An aspartate on a loop of the target, a Suppressor of fused-like domain-containing protein from Actinomycetes, takes hydrogen bonds from two side chains of the starting nanobody. Around it lie strands, other loops and a short stretch of helix. All structures and binding outcomes described here come from computation, not experiment.

Target sequence: MSGYTRLKPEVAGGLGEHTMMDTTVHPPVVTHLHFEVADWLGDCLVQTFPCFLVTTSVGDRLASSGLSGFVPAAAEVTASDLFQDISPNGVLPDLRWLQVTGSAGEDDFGLDEKGQLVVSDQALALLRAGGLQHCRMEEF

Starting nanobody sequence: QVQLQESGGGLVQPGGSLRLSCAASGDTFSIFHRGWYRQSPGKQRELVATINDIGVAYHVYSVKGRFTISRENAKNAWYLQMNSLKPEDTGVYYCHALDIFNRDSWGQGTQVTVSS

Predicted starting complex, target first:
Amino acid sequence: MSGYTRLKPEVAGGLGEHTMMDTTVHPPVVTHLHFEVADWLGDCLVQTFPCFLVTTSVGDRLASSGLSGFVPAAAEVTASDLFQDISPNGVLPDLRWLQVTGSAGEDDFGLDEKGQLVVSDQALALLRAGGLQHCRMEEF
Amino acid sequence: QVQLQESGGGLVQPGGSLRLSCAASGDTFSIFHRGWYRQSPGKQRELVATINDIGVAYHVYSVKGRFTISRENAKNAWYLQMNSLKPEDTGVYYCHALDIFNRDSWGQGTQVTVSS
């Protein structure tokens, strides 16, 4: 047991047209995140390459946790036509951009060489408490 | 980009079954949402069913219990099993894909006709 888990969160939507990113590097550098929600299944952590987002409540807990390897940031979050079709009375999730800055296996939040998210046991426990039912996990 | 091709349409009697197939080629790894739409004569295209990257399906109320969307990742394909077909299911059926840049890809459509 390495004490770290590789995560593949649900892709609950895509990058909206207001997203600003530099594609001359890989992974692309995003300077403004616009996330269009499609079919959110309720997990506190979602992704749209190369970005990750968390629910605001989990973002707040992370900010006070002392865990390493991330910077919280604002995201523009809107509903797609699909979201409105499948969740006509659904409330758009309140999401924060989780900018992952750490190294896999060293920080509590880190990216591996392929840009996949790797988290410590402490980070994983916090995420599970916020709801993580549809995220694929494998030992790092 | 992504090219989509439907197959499996045809003429059936009410109560019959059909299975539609969608084959995708090109840059399919960016697709995170797959679906089926239909267009009846004189009407606008409407959603029928969707399936996401982790296999969770949504079916509109009018087809729930009769139609089942499924996918086969190894073949970059998804399917619509249509049972207990009714005349009101008649229309052109389109497969659809949505990628992470919210770009839509559509097939050419396959005719489904349900008549006695």

Residues are numbered sequentially along each chain, not by an antibody scheme. Each variant is compared with the baseline, the best design up to that point.

## Y58M

The binder's Y58, in CDR2, rests against I86 on the target's helix. What happens when methionine takes its place?

The variant scores below the baseline. M58 still touches I86, the binder's L47 joins it there, and the binder's Y37 gains a hydrogen bond to target D85. These added contacts do not explain the drop, though a flexible chain may cover I86 less well than a rigid ring.

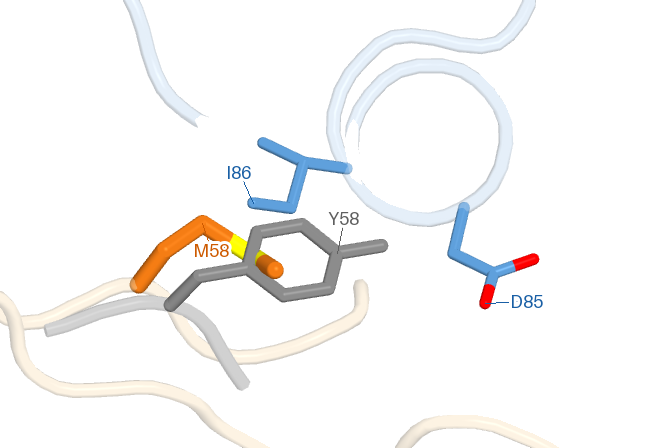
Y58M beside target D85 and I86, with the old side chain in gray, the new one in orange and target residues in blue. Here and below, any dashes link polar atoms that lie close in one sampled model; the text counts only contacts that most of the models share.

## I54L and F101G

The binder's I54, in CDR2, touches target H134, and its F101, in CDR3, lies against target L15. How does it fare with leucine at 54 and glycine at 101?

It comes out far behind in the prediction, with no reliable placement on the target. Glycine removes a whole hydrophobic side chain and loosens the loop, making it the likelier cause, but the two mutations are not separated.

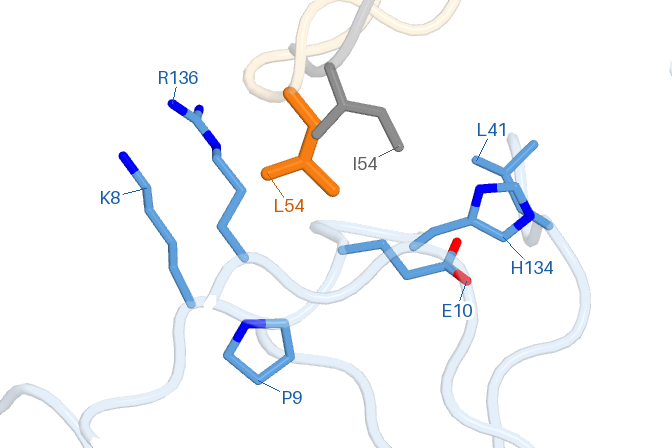
I54L, with target residues including E10, L41, H134 and R136.

## F101V

Can valine stand in for the binder's F101, whose ring meets target L15?

The mutation is predicted to weaken binding, and the complex has no dependable pose. Valine is hydrophobic but short and branched near the backbone, so it probably cannot reach as far toward L15.

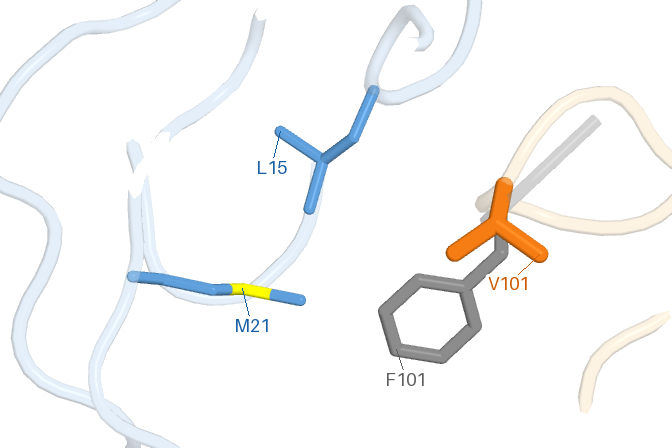
F101V near target L15 and M21.

## F32Y and I100Y

In CDR1, the binder's F32 lies across target V11, G13 and A38. In CDR3, I100 touches target F49 and forms a backbone-to-backbone hydrogen bond with L15. What do tyrosines at both positions do?

The modelled interaction gets stronger, and this variant becomes the baseline. Y32 keeps the old contacts, extends over G14 and hydrogen-bonds to its backbone. Y100 retains F49 and the L15 bond while adding V11. The binder's N102 gives up its bonds to the G14 and L15 backbone and its packing against E36.

Glycines leave a strand's backbone exposed, which plausibly suits a flat ring with a polar tip. The larger ring at 100 may help too, so neither mutation can claim the gain alone.

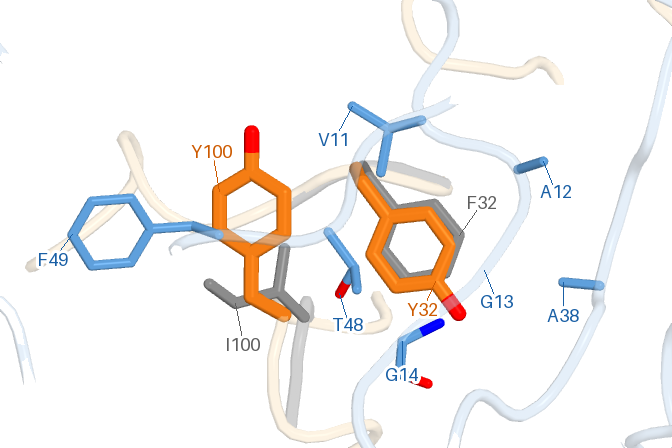
F32Y and I100Y, with target residues including V11, G13, G14, A38 and F49.

## N52W

The binder's N52, in CDR2, hydrogen-bonds to target D39, the loop aspartate. What follows if it becomes tryptophan?

The variant scores far below the baseline, and its position on the target is uncertain. A small amide suits a carboxylate at close range, whereas the bulky indole probably crowds the spot and disrupts that bond.

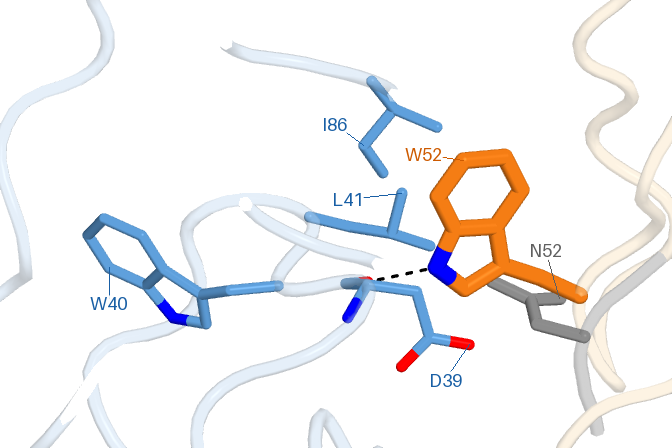
N52W near target D39, W40, L41 and I86.

## H33Y and N102S

In this baseline, the binder's H33 in CDR1 touches target L82, while N102 in CDR3 lies against G14 and hydrogen-bonds to E36. How do tyrosine at 33 and serine at 102 compare?

Together they are predicted to weaken binding. Y33 keeps L82, adds A38 and D39, and bonds to the D39 backbone. S102 bonds to the L15 backbone but loses G14 and E36. Elsewhere in the binder, Y100 gains target T48 and Y32 loses A38. The missing E36 bond or a displaced Y32 could outweigh the additions, but either mutation may be responsible.

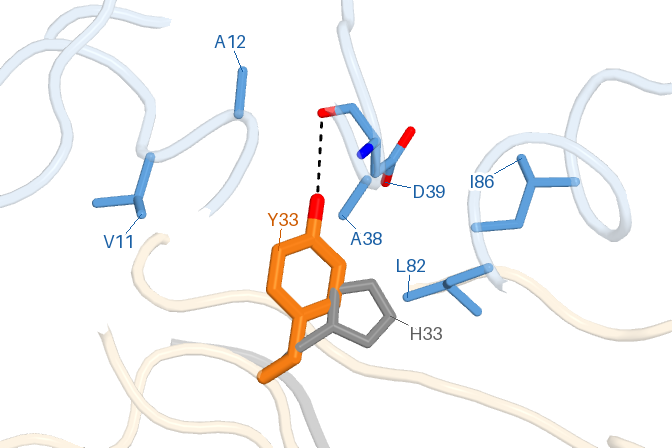
H33Y, with target residues including A38, D39 and L82.

## N102R

The binder's N102 touches target G14 and bonds to the acidic E36. What does a positively charged arginine do here?

The modelled interaction gets much weaker. R102 makes no consistent contact with the target, and Y32 again loses A38. Arginine could in principle pair with glutamate, but it seems too long for a spacing that suits asparagine.

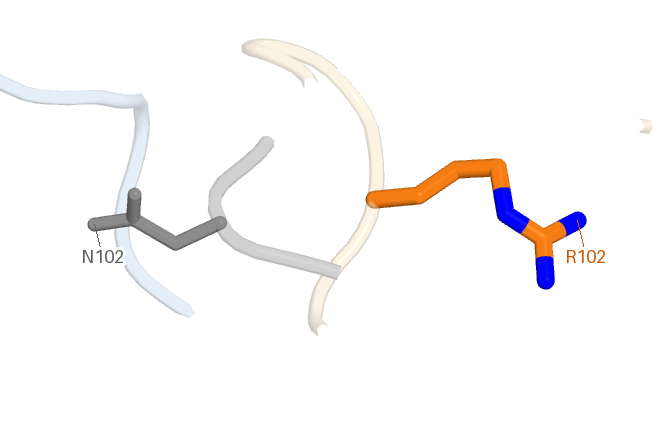
N102R, with the old binder laid onto the new pose and no target residue close enough to be drawn.

## Y32A

The binder's Y32 covers target V11, G13, G14 and A38 and bonds to the G14 backbone. How does alanine perform in its place?

It falls far behind in the prediction, and no trustworthy pose emerges. A methyl group can neither span this patch nor supply the hydrogen bond, which suggests that Y32 is an anchor.

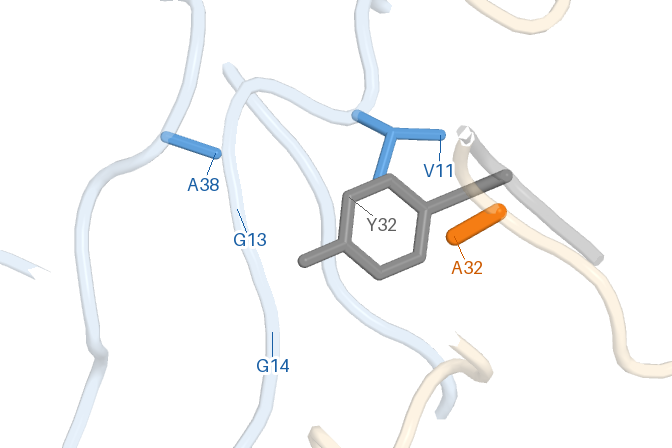
Y32A near target V11, G13, G14 and A38.

## Y32V

Valine offers more hydrophobic surface than alanine. What happens when it replaces the binder's Y32 over the target's two glycines, V11 and A38?

Predicted binding weakens sharply, again without a settled pose. Hydrophobic character alone appears insufficient, and the patch probably needs the breadth and reach of a ring.

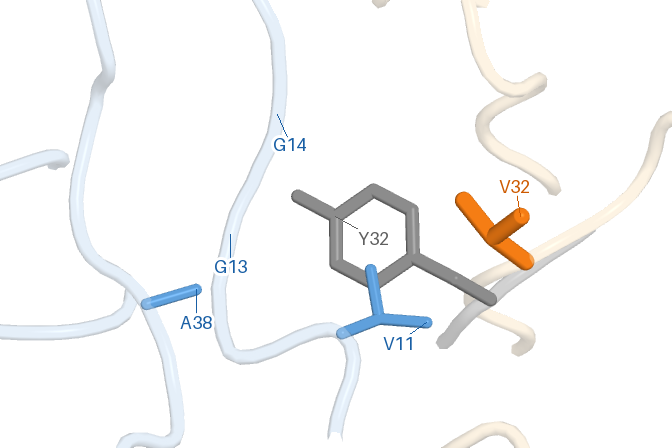
Y32V near target V11, G13, G14 and A38.

## Y58F

The binder's Y58 leans on target I86. Does it matter if phenylalanine replaces it, removing the hydroxyl?

The variant scores about level with the baseline, which keeps Y58. F58 holds the same contact with I86. Taken with the methionine result, this suggests that the ring does the work and the hydroxyl adds little.

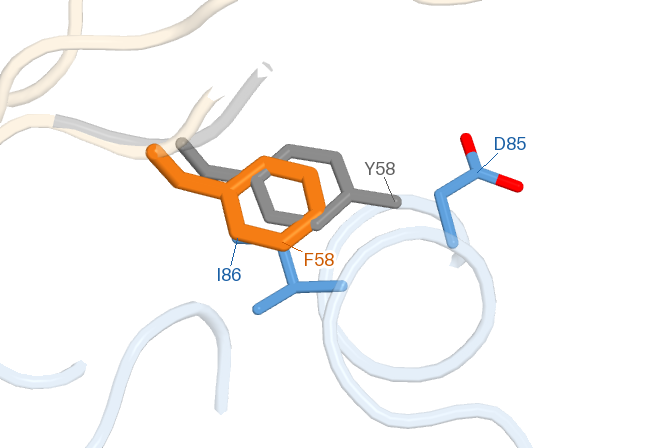
Y58F beside target D85 and I86.

## T50N

The binder's T50, in CDR2, only grazes target L82 and I86. What is the effect of asparagine here?

The variant comes out behind in the prediction. N50 brushes the same two residues just as lightly, so the contacts leave the loss unexplained. A more polar group may sit poorly beside these hydrophobic side chains.

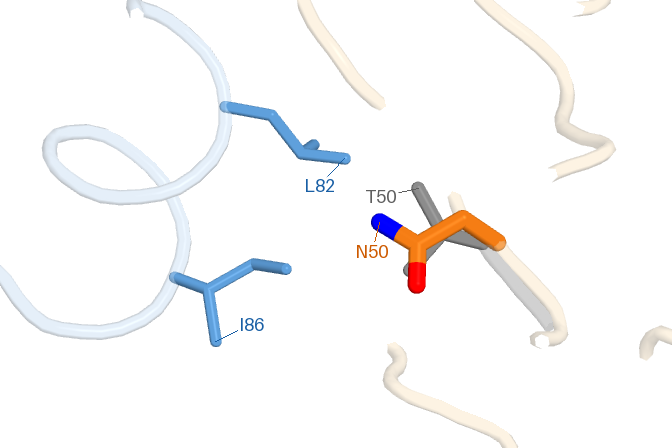
T50N near target L82 and I86.

## Y32S and Y58D

The binder's Y32 spans the target's glycine patch, and its Y58 meets I86. How does the design do with serine at 32 and aspartate at 58?

It scores far below the baseline and cannot be placed with confidence. Serine has a hydroxyl but lacks tyrosine's reach, while aspartate would put a negative charge near hydrophobic I86 and acidic D85. The other small residues at 32 suggest that Y32S could suffice, leaving the cost of Y58D unknown.

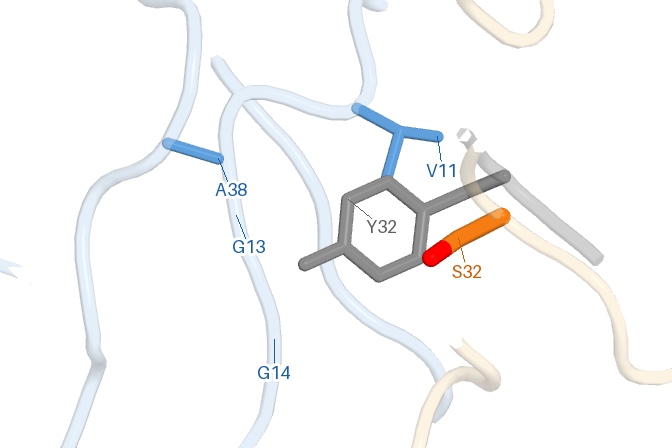
Y32S near target V11, G13, G14 and A38.

## Y32R and F101Y

The binder's Y32 lies on the glycine patch, and F101 now touches both L15 and M21 of the target. What comes of arginine at 32 together with tyrosine at 101?

The pair is predicted to weaken binding greatly, and the pose becomes unreliable. Arginine is long enough, but its flexible, charged chain probably suits this uncharged patch poorly. The effect of a hydroxyl at 101 cannot be read separately.

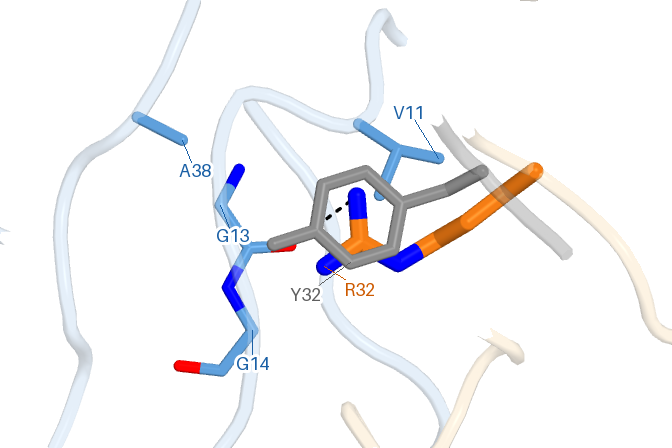
Y32R near target V11, G13, G14 and A38.

## I54R

The binder's I54 touches target L41 and H134, in a region that also holds K8, E10 and R136. How does arginine fare at this position?

The mutation is predicted to strengthen binding and is carried into the new baseline. R54 keeps both contacts, adds E10 and R136, and hydrogen-bonds to the backbones of K8 and H134. Nearby, the binder's N52 now packs against D39, and its D53 against V11.

Arginine's long stem can preserve hydrophobic contact while its tip reaches backbone carbonyls. Those bonds, perhaps helped by the acidic E10, apparently outweigh the like charge of R136 close by.

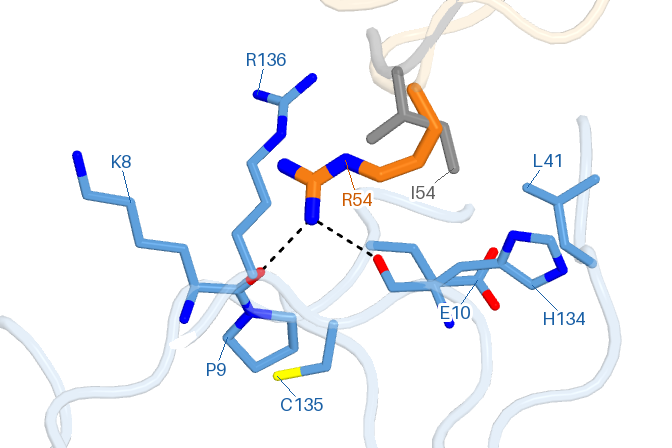
I54R, with target residues including K8, E10, L41, H134 and R136.

## F101L

The binder's F101 sits against target L15 and M21. What changes with leucine in place of the ring?

Predicted binding is essentially unchanged, and the baseline retains F101. L101 touches both residues, while the binder's Y100 trades its V11 contact for packing on L15. Given the earlier valine result, this position seems to need hydrophobic reach more than aromaticity.

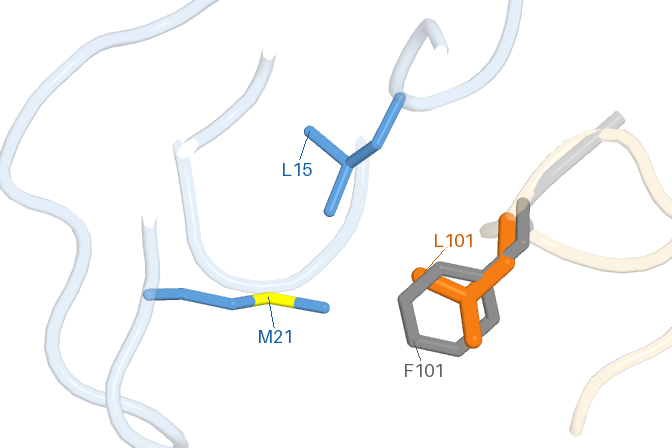
F101L near target L15 and M21.

## Y32N and R54I

The binder's Y32 covers the glycine patch, and R54 bonds to the backbones of target K8 and H134. What results from asparagine at 32 and a return to isoleucine at 54?

The modelled interaction becomes far weaker. N32 touches only V11, and I54 keeps just L41 and H134, so all three of these positions' bonds to the target backbone disappear. The binder's H33 picks up G13 and A38, while Y100 loses V11. Both mutations probably contribute, since one undoes an earlier gain and the other removes the ring at 32.

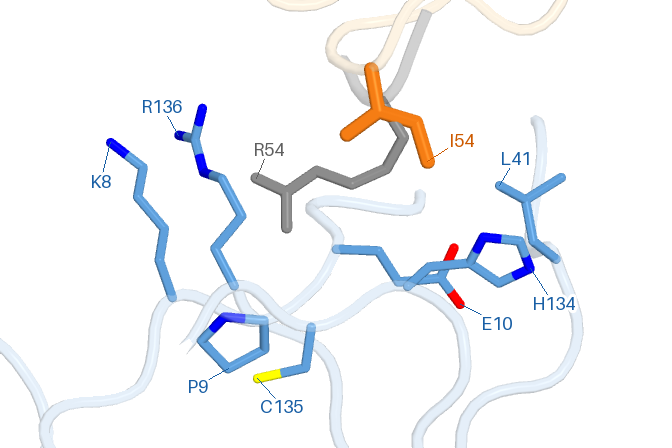
R54I, with target residues including K8, E10, L41, H134 and R136.

## What this target wants

The best design overall carries F32Y, I54R and I100Y. It scores far above the starting nanobody, and its interface is modelled with confidence.

Final nanobody sequence: QVQLQESGGGLVQPGGSLRLSCAASGDTFSIYHRGWYRQSPGKQRELVATINDRGVAYHVYSVKGRFTISRENAKNAWYLQMNSLKPEDTGVYYCHALDYFNRDSWGQGTQVTVSS

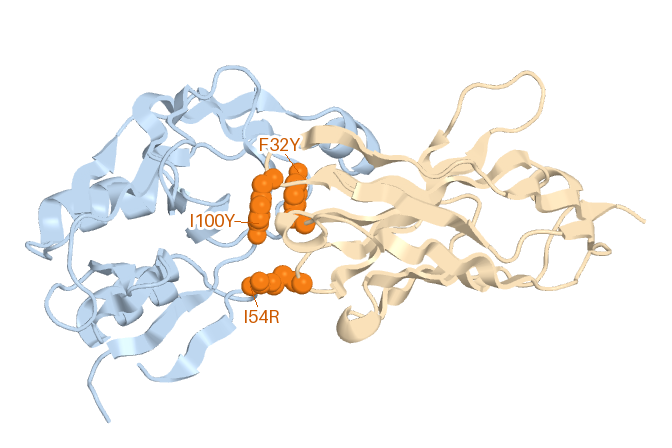
The final complex, with the target in pale blue, the binder in pale orange and side chains that differ from the start as orange spheres.

The predictions favor an aromatic ring at binder position 32, with tyrosine covering target V11, G13, G14 and A38 and bonding to the G14 backbone. At 54 they favor arginine, which reaches the backbones of target K8 and H134. Tyrosine at 100 fits against V11 and F49, although its benefit is seen only together with F32Y.

Two hydrophobic contacts allow some choice. Binder position 101 takes phenylalanine or leucine against target L15 and M21, and position 58 takes tyrosine or phenylalanine against I86. The polar contacts appear to suit compact side chains, with the binder's H33 and N52 bonding to target D39 and its N102 to E36.

The predictions argue against small or non-aromatic residues at 32, tryptophan at 52, arginine at 102, valine at 101, methionine at 58 and asparagine at 50. Extra contacts alone do not guarantee stronger predicted binding, because each side chain also needs the shape and reach to suit its patch of the target.